A minibinder against an insulinase family protein

The target was an insulinase family protein from Candidatus Lokiarchaeota archaeon: MPEGLLLLHFNNRSGIEILDKHPKEIASRISKKTLLQVYNMHQYSRQEGTAWLNLESINFISYYSGPSSNYFVVLILNILEDPEDFEKEIEVIAQKVLNNLDSGQENGYLPIAALRELELA

The starting design was a minibinder of 91 residues: DKELTIKELGEVSERRPIDVDGRTFEAQLYVEYDDESGLYHLYISIFDEDGNKVAKASMGHLEEDQPLSFDDILNLARLFAQFYIEEEEEQ

Computed backbone of the complex, before any changes:
């Protein structure tokens, strides 16, 4: 079962930042260096798409919205999980998260923790 | 290092030494065509001096006209190795 979900955004002034998270505690386990790696992985292509990194200490899969918006939807995986198994799931999760973000501009933003469509298992 | 498109590179597997923070790692660069998507997929694996795989990454499915430079890919591999070293030291 995945350990958490992050919504990140790149801002020219502050760099990579966490906009939302679930569960709340996941951010304390994720270093700034990890956030920079998420950013760096997607800057090679600078295109909408999925990338993942697997190390002994961290395992994640990330969907990037592209350079026009610079959002990242990151699923933090259990170290025993294979990121390739989540390549389809991350796209579905990212679409739901990003649609919620767009809707929130008109209807009030819902935290990703409140989205009942999101299942981390 | 000469720049190629993914399509011109085709399916390859390359192993290259990289030096990071006084240590020598080996990067394996792997490009394969994914029949399901009709796109190419770029993987990077990092091995330590003993031959243990210490990191693996996917850069996702890439458009066939995406330019590639082995220097740029090796720089990514060095970043992953540096990240591995830093995470290992913090344990």
């Amino acid at each position: 079962m995945p350990e958490g979900l992050l919504l990140l955004h790149f801002n020219n002034r502050s760099g990579i930042e966490i906009l939302d998270k679930h569960p709340k505690e996941i951010a304390s386990r994720i270093s700034k260096k990890t956030l920079l790696q998420v950013y760096n992985m997607h800057q090679y292509s600078r295109q909408e798409g999925t990338a993942w990194l697997n190390l002994e200490s961290i395992n994640f899969i990330s969907y990037y919205s592209g350079p026009s918006s610079n959002y990242f939807v990151v699923l933090i995986l259990n170290i025993l999980e294979d990121p390739e198994d989540f390549e389809k799931e991350i796209e579905v999760i990212a679409q739901k998260v990003l649609n919620n973000l767009d809707s929130g501009q008109e209807n009030g933003y819902l935290p990703i923790a409140a989205l009942r469509e999101l299942e981390l298992a | 290092d000469k720049e190629l498109t993914i399509k011109e590179l085709g399916e390859v597997s390359e192993r290259r030494p990289i030096d990071v923070d006084g240590r020598t790692f080996e990067a394996q660069l792997y490009v394969e065509y994914d029949d399901e998507s009709g796109l190419y997929h770029l993987y990077i694996s990092i091995f330590d001096e003993d031959g243990n795989k210490v990191a693996k990454a996917s850069m996702g499915h890439l458009e066939e006209d995406q330019p590639l430079s082995f220097d740029d890919i090796l720089n990514l591999a060095r970043l992953f190795a540096q990240f591995y070293i830093e995470e290992e030291e913090e344990q």

The site comprised a target helix bearing Lys33, Gln37, Asn40 and Met41, a loop containing Tyr44, and a strand from Thr50 to Asn54 leading into Leu55, Glu56 and Ser57. The binder's fourth strand paired with that strand through backbone hydrogen bonds, while its helix lay across the neighboring side chains. All structures and binding effects described here were predicted by computation, and none was measured. Each design carried mutations of the best binder so far, called the parent.

Mutating Leu42 to Thr, Leu76 to Tyr and Tyr84 to Arg gave a better predicted binder. Thr42, on the third strand, hydrogen bonded to target Tyr44, which leucine had only grazed. On the helix, Tyr76 kept the packing against Tyr44 and added hydrogen bonds to the target backbone at Asn40 and Tyr44. Arg84 exchanged contact with target Leu55 for a salt bridge to Glu56. Any of these polar interactions may have helped, and the design became the parent.

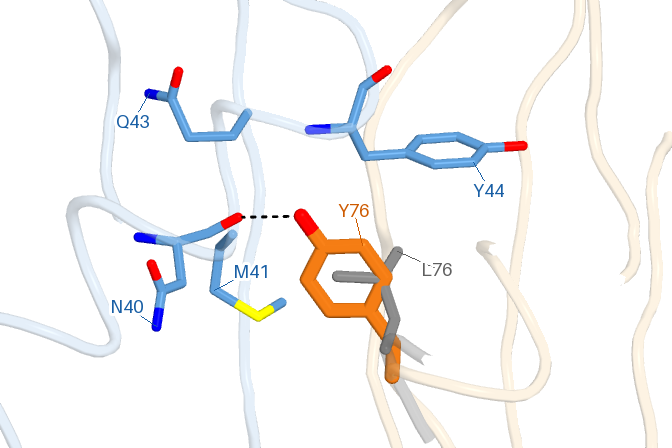
Leu76 to Tyr near target Asn40 and Tyr44, with the old side chain gray, the new one orange and target residues blue. These views use one predicted model apiece and draw its polar contacts as dashes; the text counts only contacts that most of the models share.

Tyr43 to Lys, Arg84 to Pro and Glu87 to Lys were predicted to weaken binding greatly. Lys43 traded packing on target Trp52 for a salt bridge to target Glu84. The binder's helix lost its salt bridge to target Glu56, along with the hydrogen bonds from Glu87 to the target's Glu56 and Ser57. Proline may also have distorted the helix.

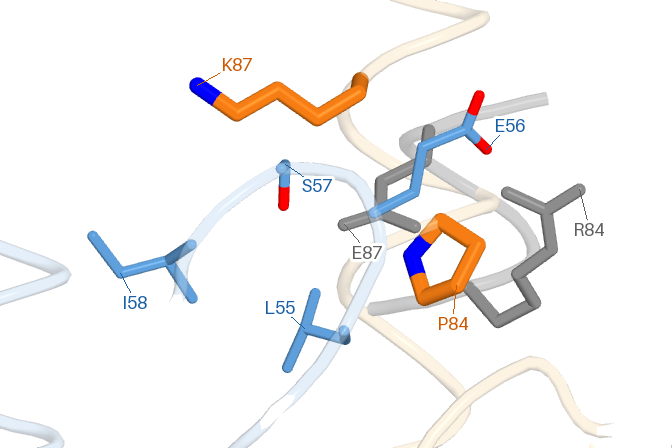
Glu87 to Lys and Arg84 to Pro near target Glu56 and Ser57.

The combination of Gly60 to His, Gln66 to His and Tyr76 to Met was computed to be unfavorable. His60 extended the strand pairing to target Thr50, but His66 let go of target Gln47. Met76 rested against target Met41 and Tyr44 without tyrosine's hydrogen bonds. The losses apparently outweighed the gains.

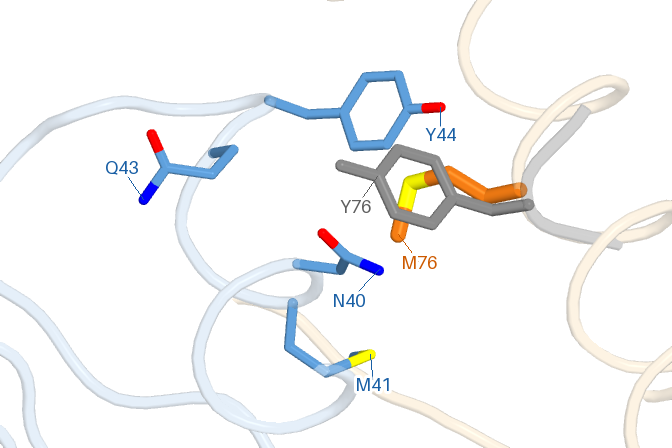
Tyr76 to Met near target Asn40, Met41 and Tyr44.

Met59 to Lys, Gly60 to Ser, His61 to Asn and Tyr76 to Leu left predicted binding about the same. Leu76 also lacked tyrosine's hydrogen bonds, but Lys59 bonded to the backbone of target Met41 and Ser60 paired with target Thr50, perhaps in compensation. The parent was retained.

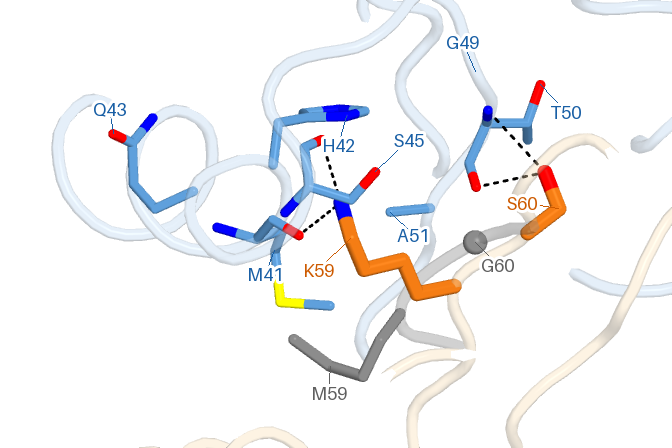
Met59 to Lys and Gly60 to Ser near target Met41 and Thr50.

With Ser58 to Ile, Met59 to Phe and Phe83 to Asp, the design was a much poorer predicted binder. Both strand positions kept their partners. Phe83 had covered target Lys33, Gln37, Leu55 and Ile58; aspartate formed a salt bridge to Lys33 and a hydrogen bond to Gln37 but no longer reached Ile58. Placing a charge on this partly hydrophobic patch was probably costly.

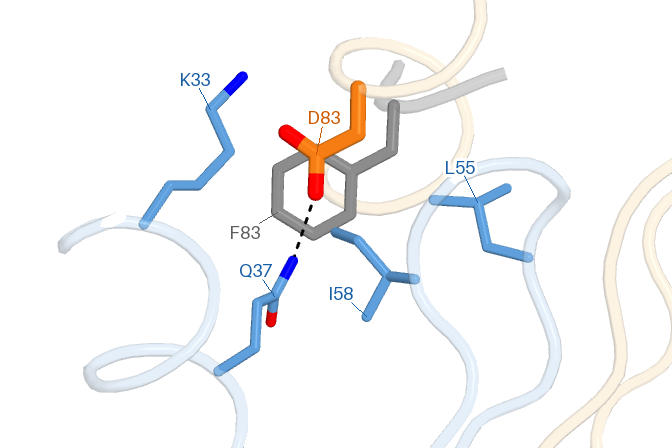
Phe83 to Asp near target Lys33, Gln37, Leu55 and Ile58.

Ile73 to Val, Phe83 to Leu and Glu86 to Asp were computed to be roughly neutral and were not carried forward. Val73 still touched target Tyr44, and Asp86 preserved the salt bridge to target Lys33. Leu83 lost target Ile58, as aspartate had, suggesting that hydrophobic character at binder position 83 mattered more than that particular contact.

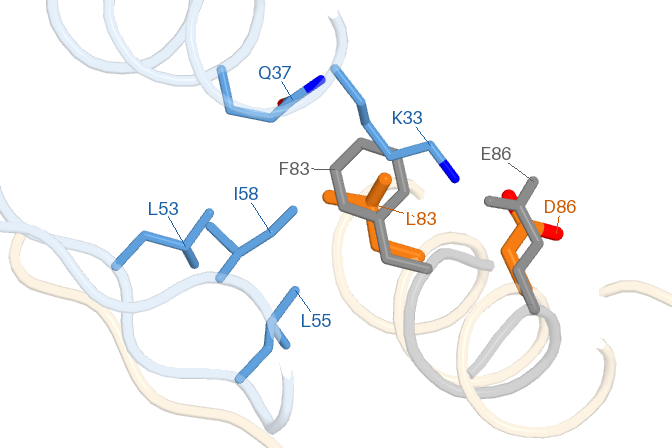
Phe83 to Leu and Glu86 to Asp near target Lys33, Gln37 and Leu55.

Lys56 to Leu, Met59 to Asp, Glu86 to Arg and Gln91 to Arg made a far poorer predicted binder. No reliable complex emerged, leaving only the parent's contacts as a guide. Leucine could not replace the salt bridges from Lys56 to target Asp82 and Glu84. In the parent's pose, Asp59 would have faced the target's nonpolar Met41, and Arg86 the like charge of target Lys33.

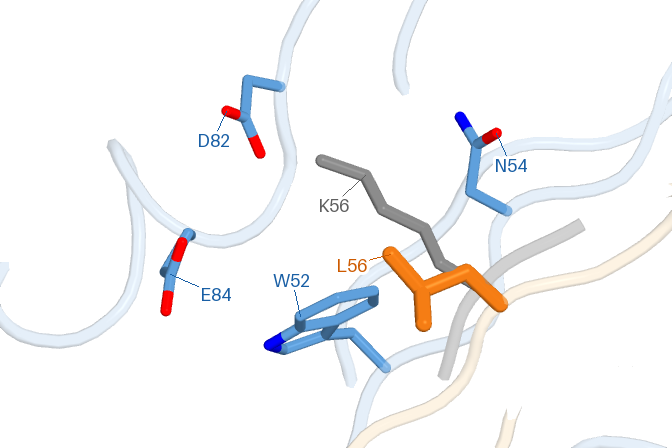
Lys56 to Leu with target Trp52, Asn54, Asp82 and Glu84.

Changing Ala57 to Glu, Phe83 to Asp and Glu87 to Tyr was computed to be strongly unfavorable, and the binder could not be placed with confidence. Ala57 had lain against target Leu53 and Phe83 against target Leu55, both plausibly poor neighbors for a carboxylate. The glutamate that bonded to target Ser57 was also gone.

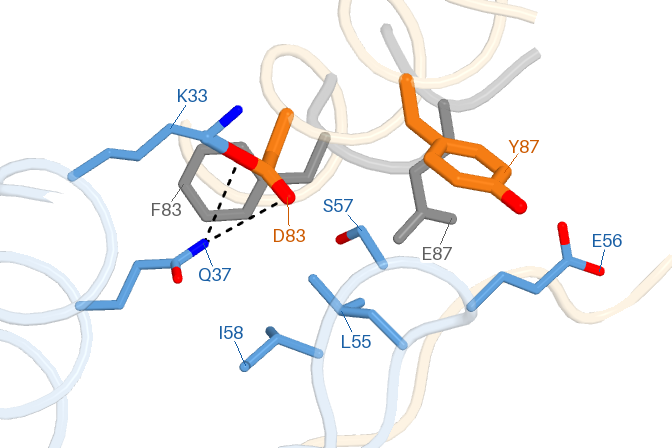
Phe83 to Asp and Glu87 to Tyr with target Lys33, Leu55 and Ser57.

Predicted binding weakened sharply with His61 to Ser, Leu62 to Ile, Tyr76 to Trp and Glu87 to Gln. Ile62 lost leucine's contacts with target Tyr44 and Ser45, and Trp76 retained only packing on target Asn40. Gln87 still hydrogen bonded to target Ser57 but no longer to the loop's backbone, which may have suited a carboxylate better than an amide.

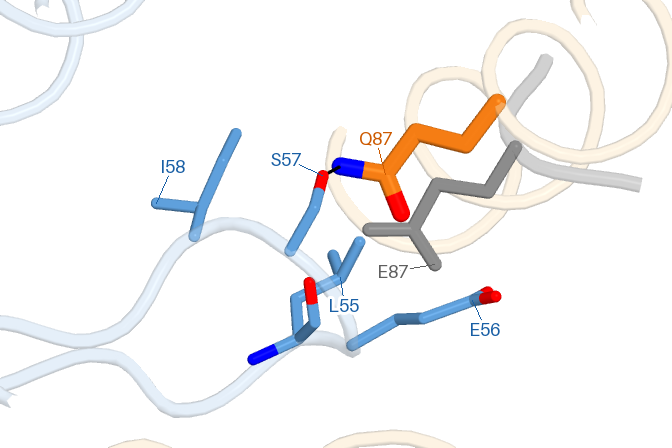
Glu87 to Gln near target Glu56 and Ser57.

The design carrying Ser58 to Asp, Leu68 to Ala, Phe80 to Arg and Glu87 to Leu was a much poorer predicted binder. It adopted a different pose, with Asp58 paired to target Thr50 in place of Trp52. Ala68 lost target Tyr44, Arg80 gave up the ring's packing on target Met41 and Leu53, and Leu87 lay against target Gln37 and Leu55. Removing hydrophobic and polar anchors together may have let the strand slip.

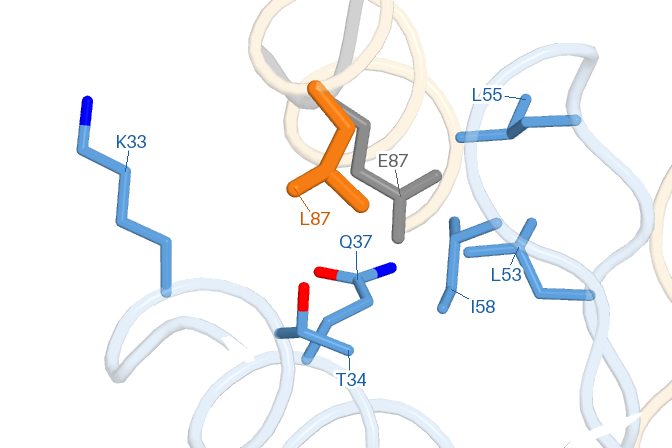
Glu87 to Leu near target Gln37 and Leu55, with the parent superimposed on the new pose.

Ala55 to Leu, Glu63 to Pro, Tyr76 to Ser and Glu87 to Ala were predicted to weaken binding severely. The new leucine maintained contact with target Leu55. Ser76 and Ala87, however, scarcely reached the target, and the hydrogen bonds at both helix positions vanished. Binder Lys56 also lost its salt bridge to target Asp82.

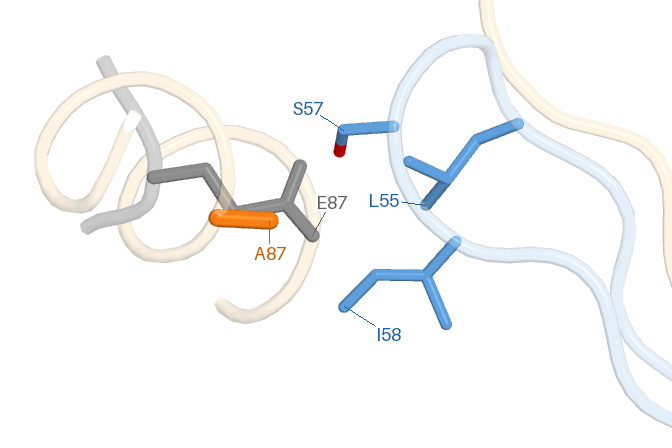
Glu87 to Ala near target Leu55 and Ser57, with the parent superimposed on the new pose.

Together, Ala57 to Arg, Leu68 to Ile, Arg84 to Glu and Glu86 to Gln were computed to be highly unfavorable, with no dependable model of the complex. Arginine was perhaps too large or polar for alanine's place against target Leu53. The helix mutations also removed the charges that had complemented target Glu56 and Lys33.

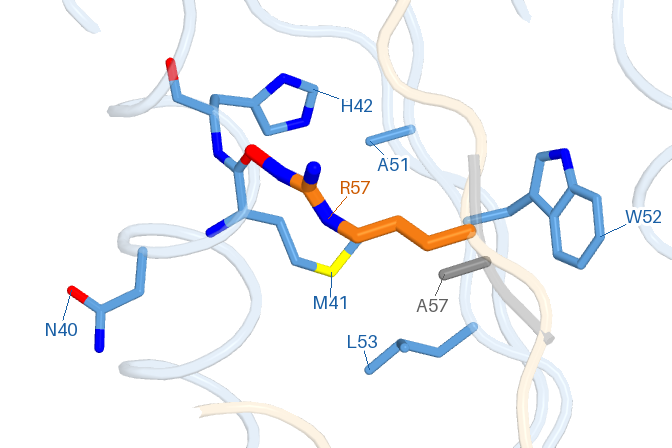
Ala57 to Arg with target Met41, Trp52 and Leu53.

Ala55 to Glu, Phe80 to Ile and Glu87 to Arg produced a far poorer predicted binder whose position was uncertain. Judging from the parent, the mutations would have put a charge beside target Leu55, taken the ring off target Met41 and Leu53, and removed a hydrogen bond acceptor facing target Ser57.

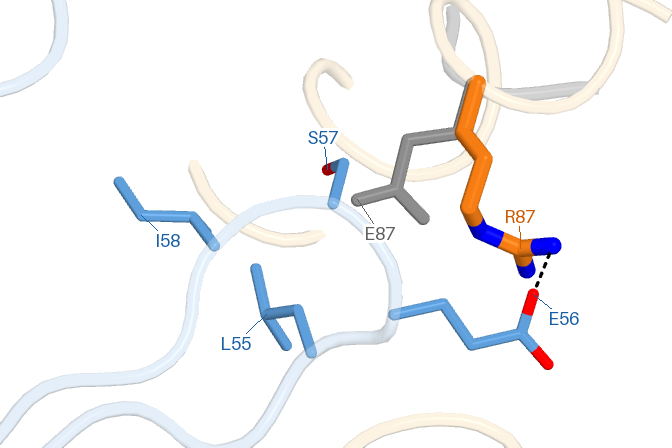
Glu87 to Arg with target Leu55, Glu56 and Ser57.

Mutation of Glu63 to Pro, Gln66 to His and Phe80 to Leu was predicted to weaken binding greatly. Position 63 remained peripheral, while His66 lost glutamine's hydrogen bonds to target Ser45 and Gln47. Leu80 missed target Met41 and only brushed Leu53, suggesting that it underfilled the space phenylalanine had occupied.

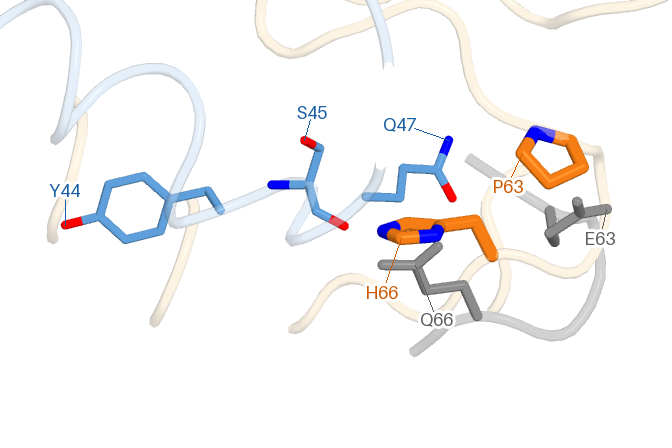
Gln66 to His and Glu63 to Pro near target Ser45 and Gln47.

Ser58 to Tyr, Met59 to Leu and Tyr76 to Ser yielded a poorer predicted binder. Tyr58 preserved the strand pairing, and Leu59 kept methionine's partners. Ser76 hydrogen bonded to target Tyr44 but did not reach Asn40. Its shorter reach may have contributed, as may interactions lost elsewhere with target Asp82 and Glu56.

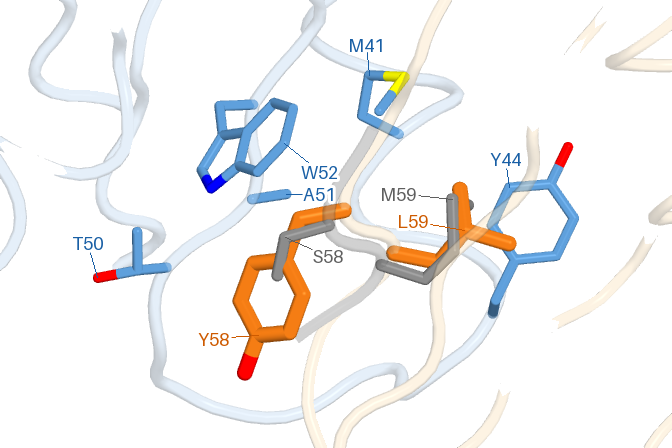
Ser58 to Tyr and Met59 to Leu near target Met41, Tyr44 and Trp52.

Met59 to Leu, Leu62 to Met, Leu68 to Val and Ile73 to Val were predicted to strengthen binding. All these positions touched target Tyr44 before and after, with Leu59 still against target Met41 and Met62 against target Ser45. The unchanged contacts did not explain the gain, although a closer fit around the ring was possible. This design became the parent.

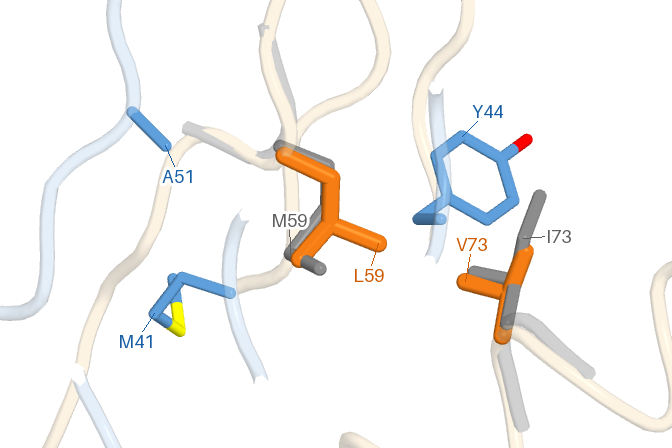
Met59 to Leu and Ile73 to Val near target Met41 and Tyr44.

In that parent, Leu59 to Ala, Tyr76 to Leu and Glu86 to Arg were computed to be strongly unfavorable. Ala59 fell short of target Met41, Leu76 could not hydrogen bond to the target backbone, and Arg86 replaced a salt bridge with a like charge near target Lys33. Since Leu76 had been tolerated in another combination, the other mutations probably contributed.

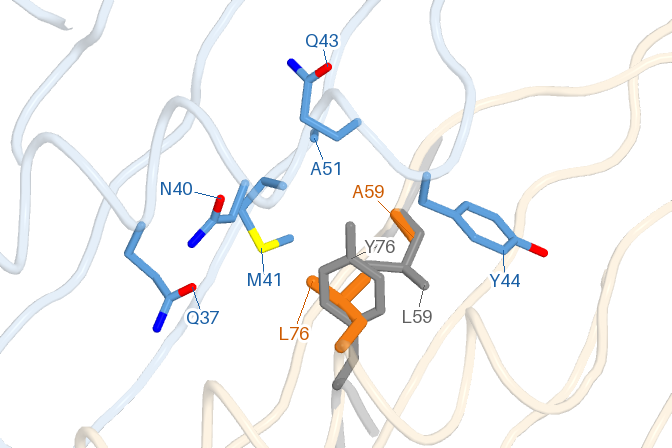
Tyr76 to Leu and Leu59 to Ala near target Asn40, Met41 and Tyr44.

Met62 to Val, Gln66 to Phe and Arg84 to Tyr made little difference to predicted binding, and the parent stood. Val62 withdrew from target Tyr44 as Phe66 moved against it, giving up a hydrogen bond to target Ser45. The salt bridge to target Glu56 disappeared, while binder Glu90 gained one to target Lys33. These exchanges may have balanced.

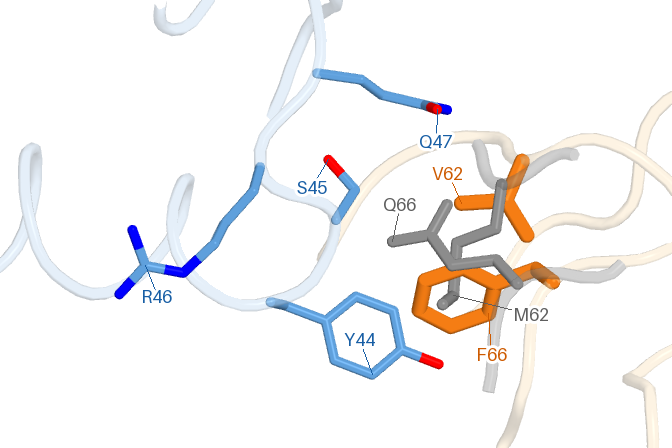
Gln66 to Phe and Met62 to Val near target Tyr44, Ser45 and Gln47.

The best design overall was a far better predicted binder than the start. It combined Leu42 to Thr, Leu76 to Tyr and Tyr84 to Arg with Met59 to Leu, Leu62 to Met, Leu68 to Val and Ile73 to Val: DKELTIKELGEVSERRPIDVDGRTFEAQLYVEYDDESGLYHTYISIFDEDGNKVAKASLGHMEEDQPVSFDDVLNYARLFAQFRIEEEEEQ

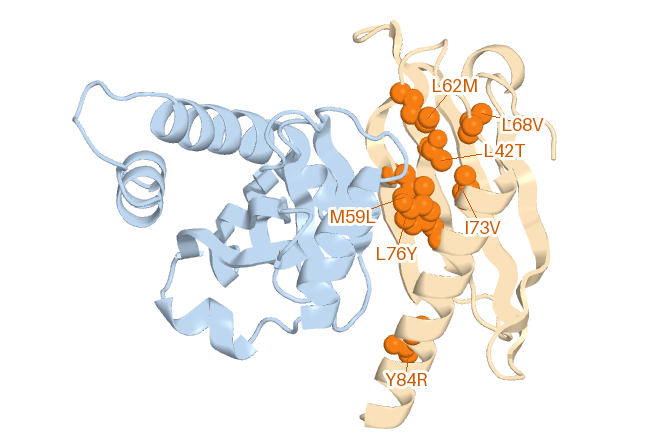
The final complex, with the target pale blue, the binder pale orange and side chains that differ from the start as orange spheres.

Because mutations came in groups, preferences at single positions remained inferences. The predictions favored a binder strand paired to target Trp52 and Asn54, with a small Ala57 against target Leu53 and Lys56 reaching target Asp82 and Glu84. Around target Tyr44 they favored nonpolar side chains at binder positions 59, 62, 68 and 73, supported by hydrogen bonds from Thr42 and Tyr76. The binder's helix did best with Phe80 over target Met41 and Leu53, a hydrophobic residue at 83, an acid at 86 for target Lys33, and Glu87 bonded to the target loop at Glu56 and Ser57; Arg84 appeared replaceable. The predictions argued against charges at binder positions 55, 57, 80 and 83, a smaller side chain at 80, serine at 76, a positive charge at 86, and replacement of Glu87.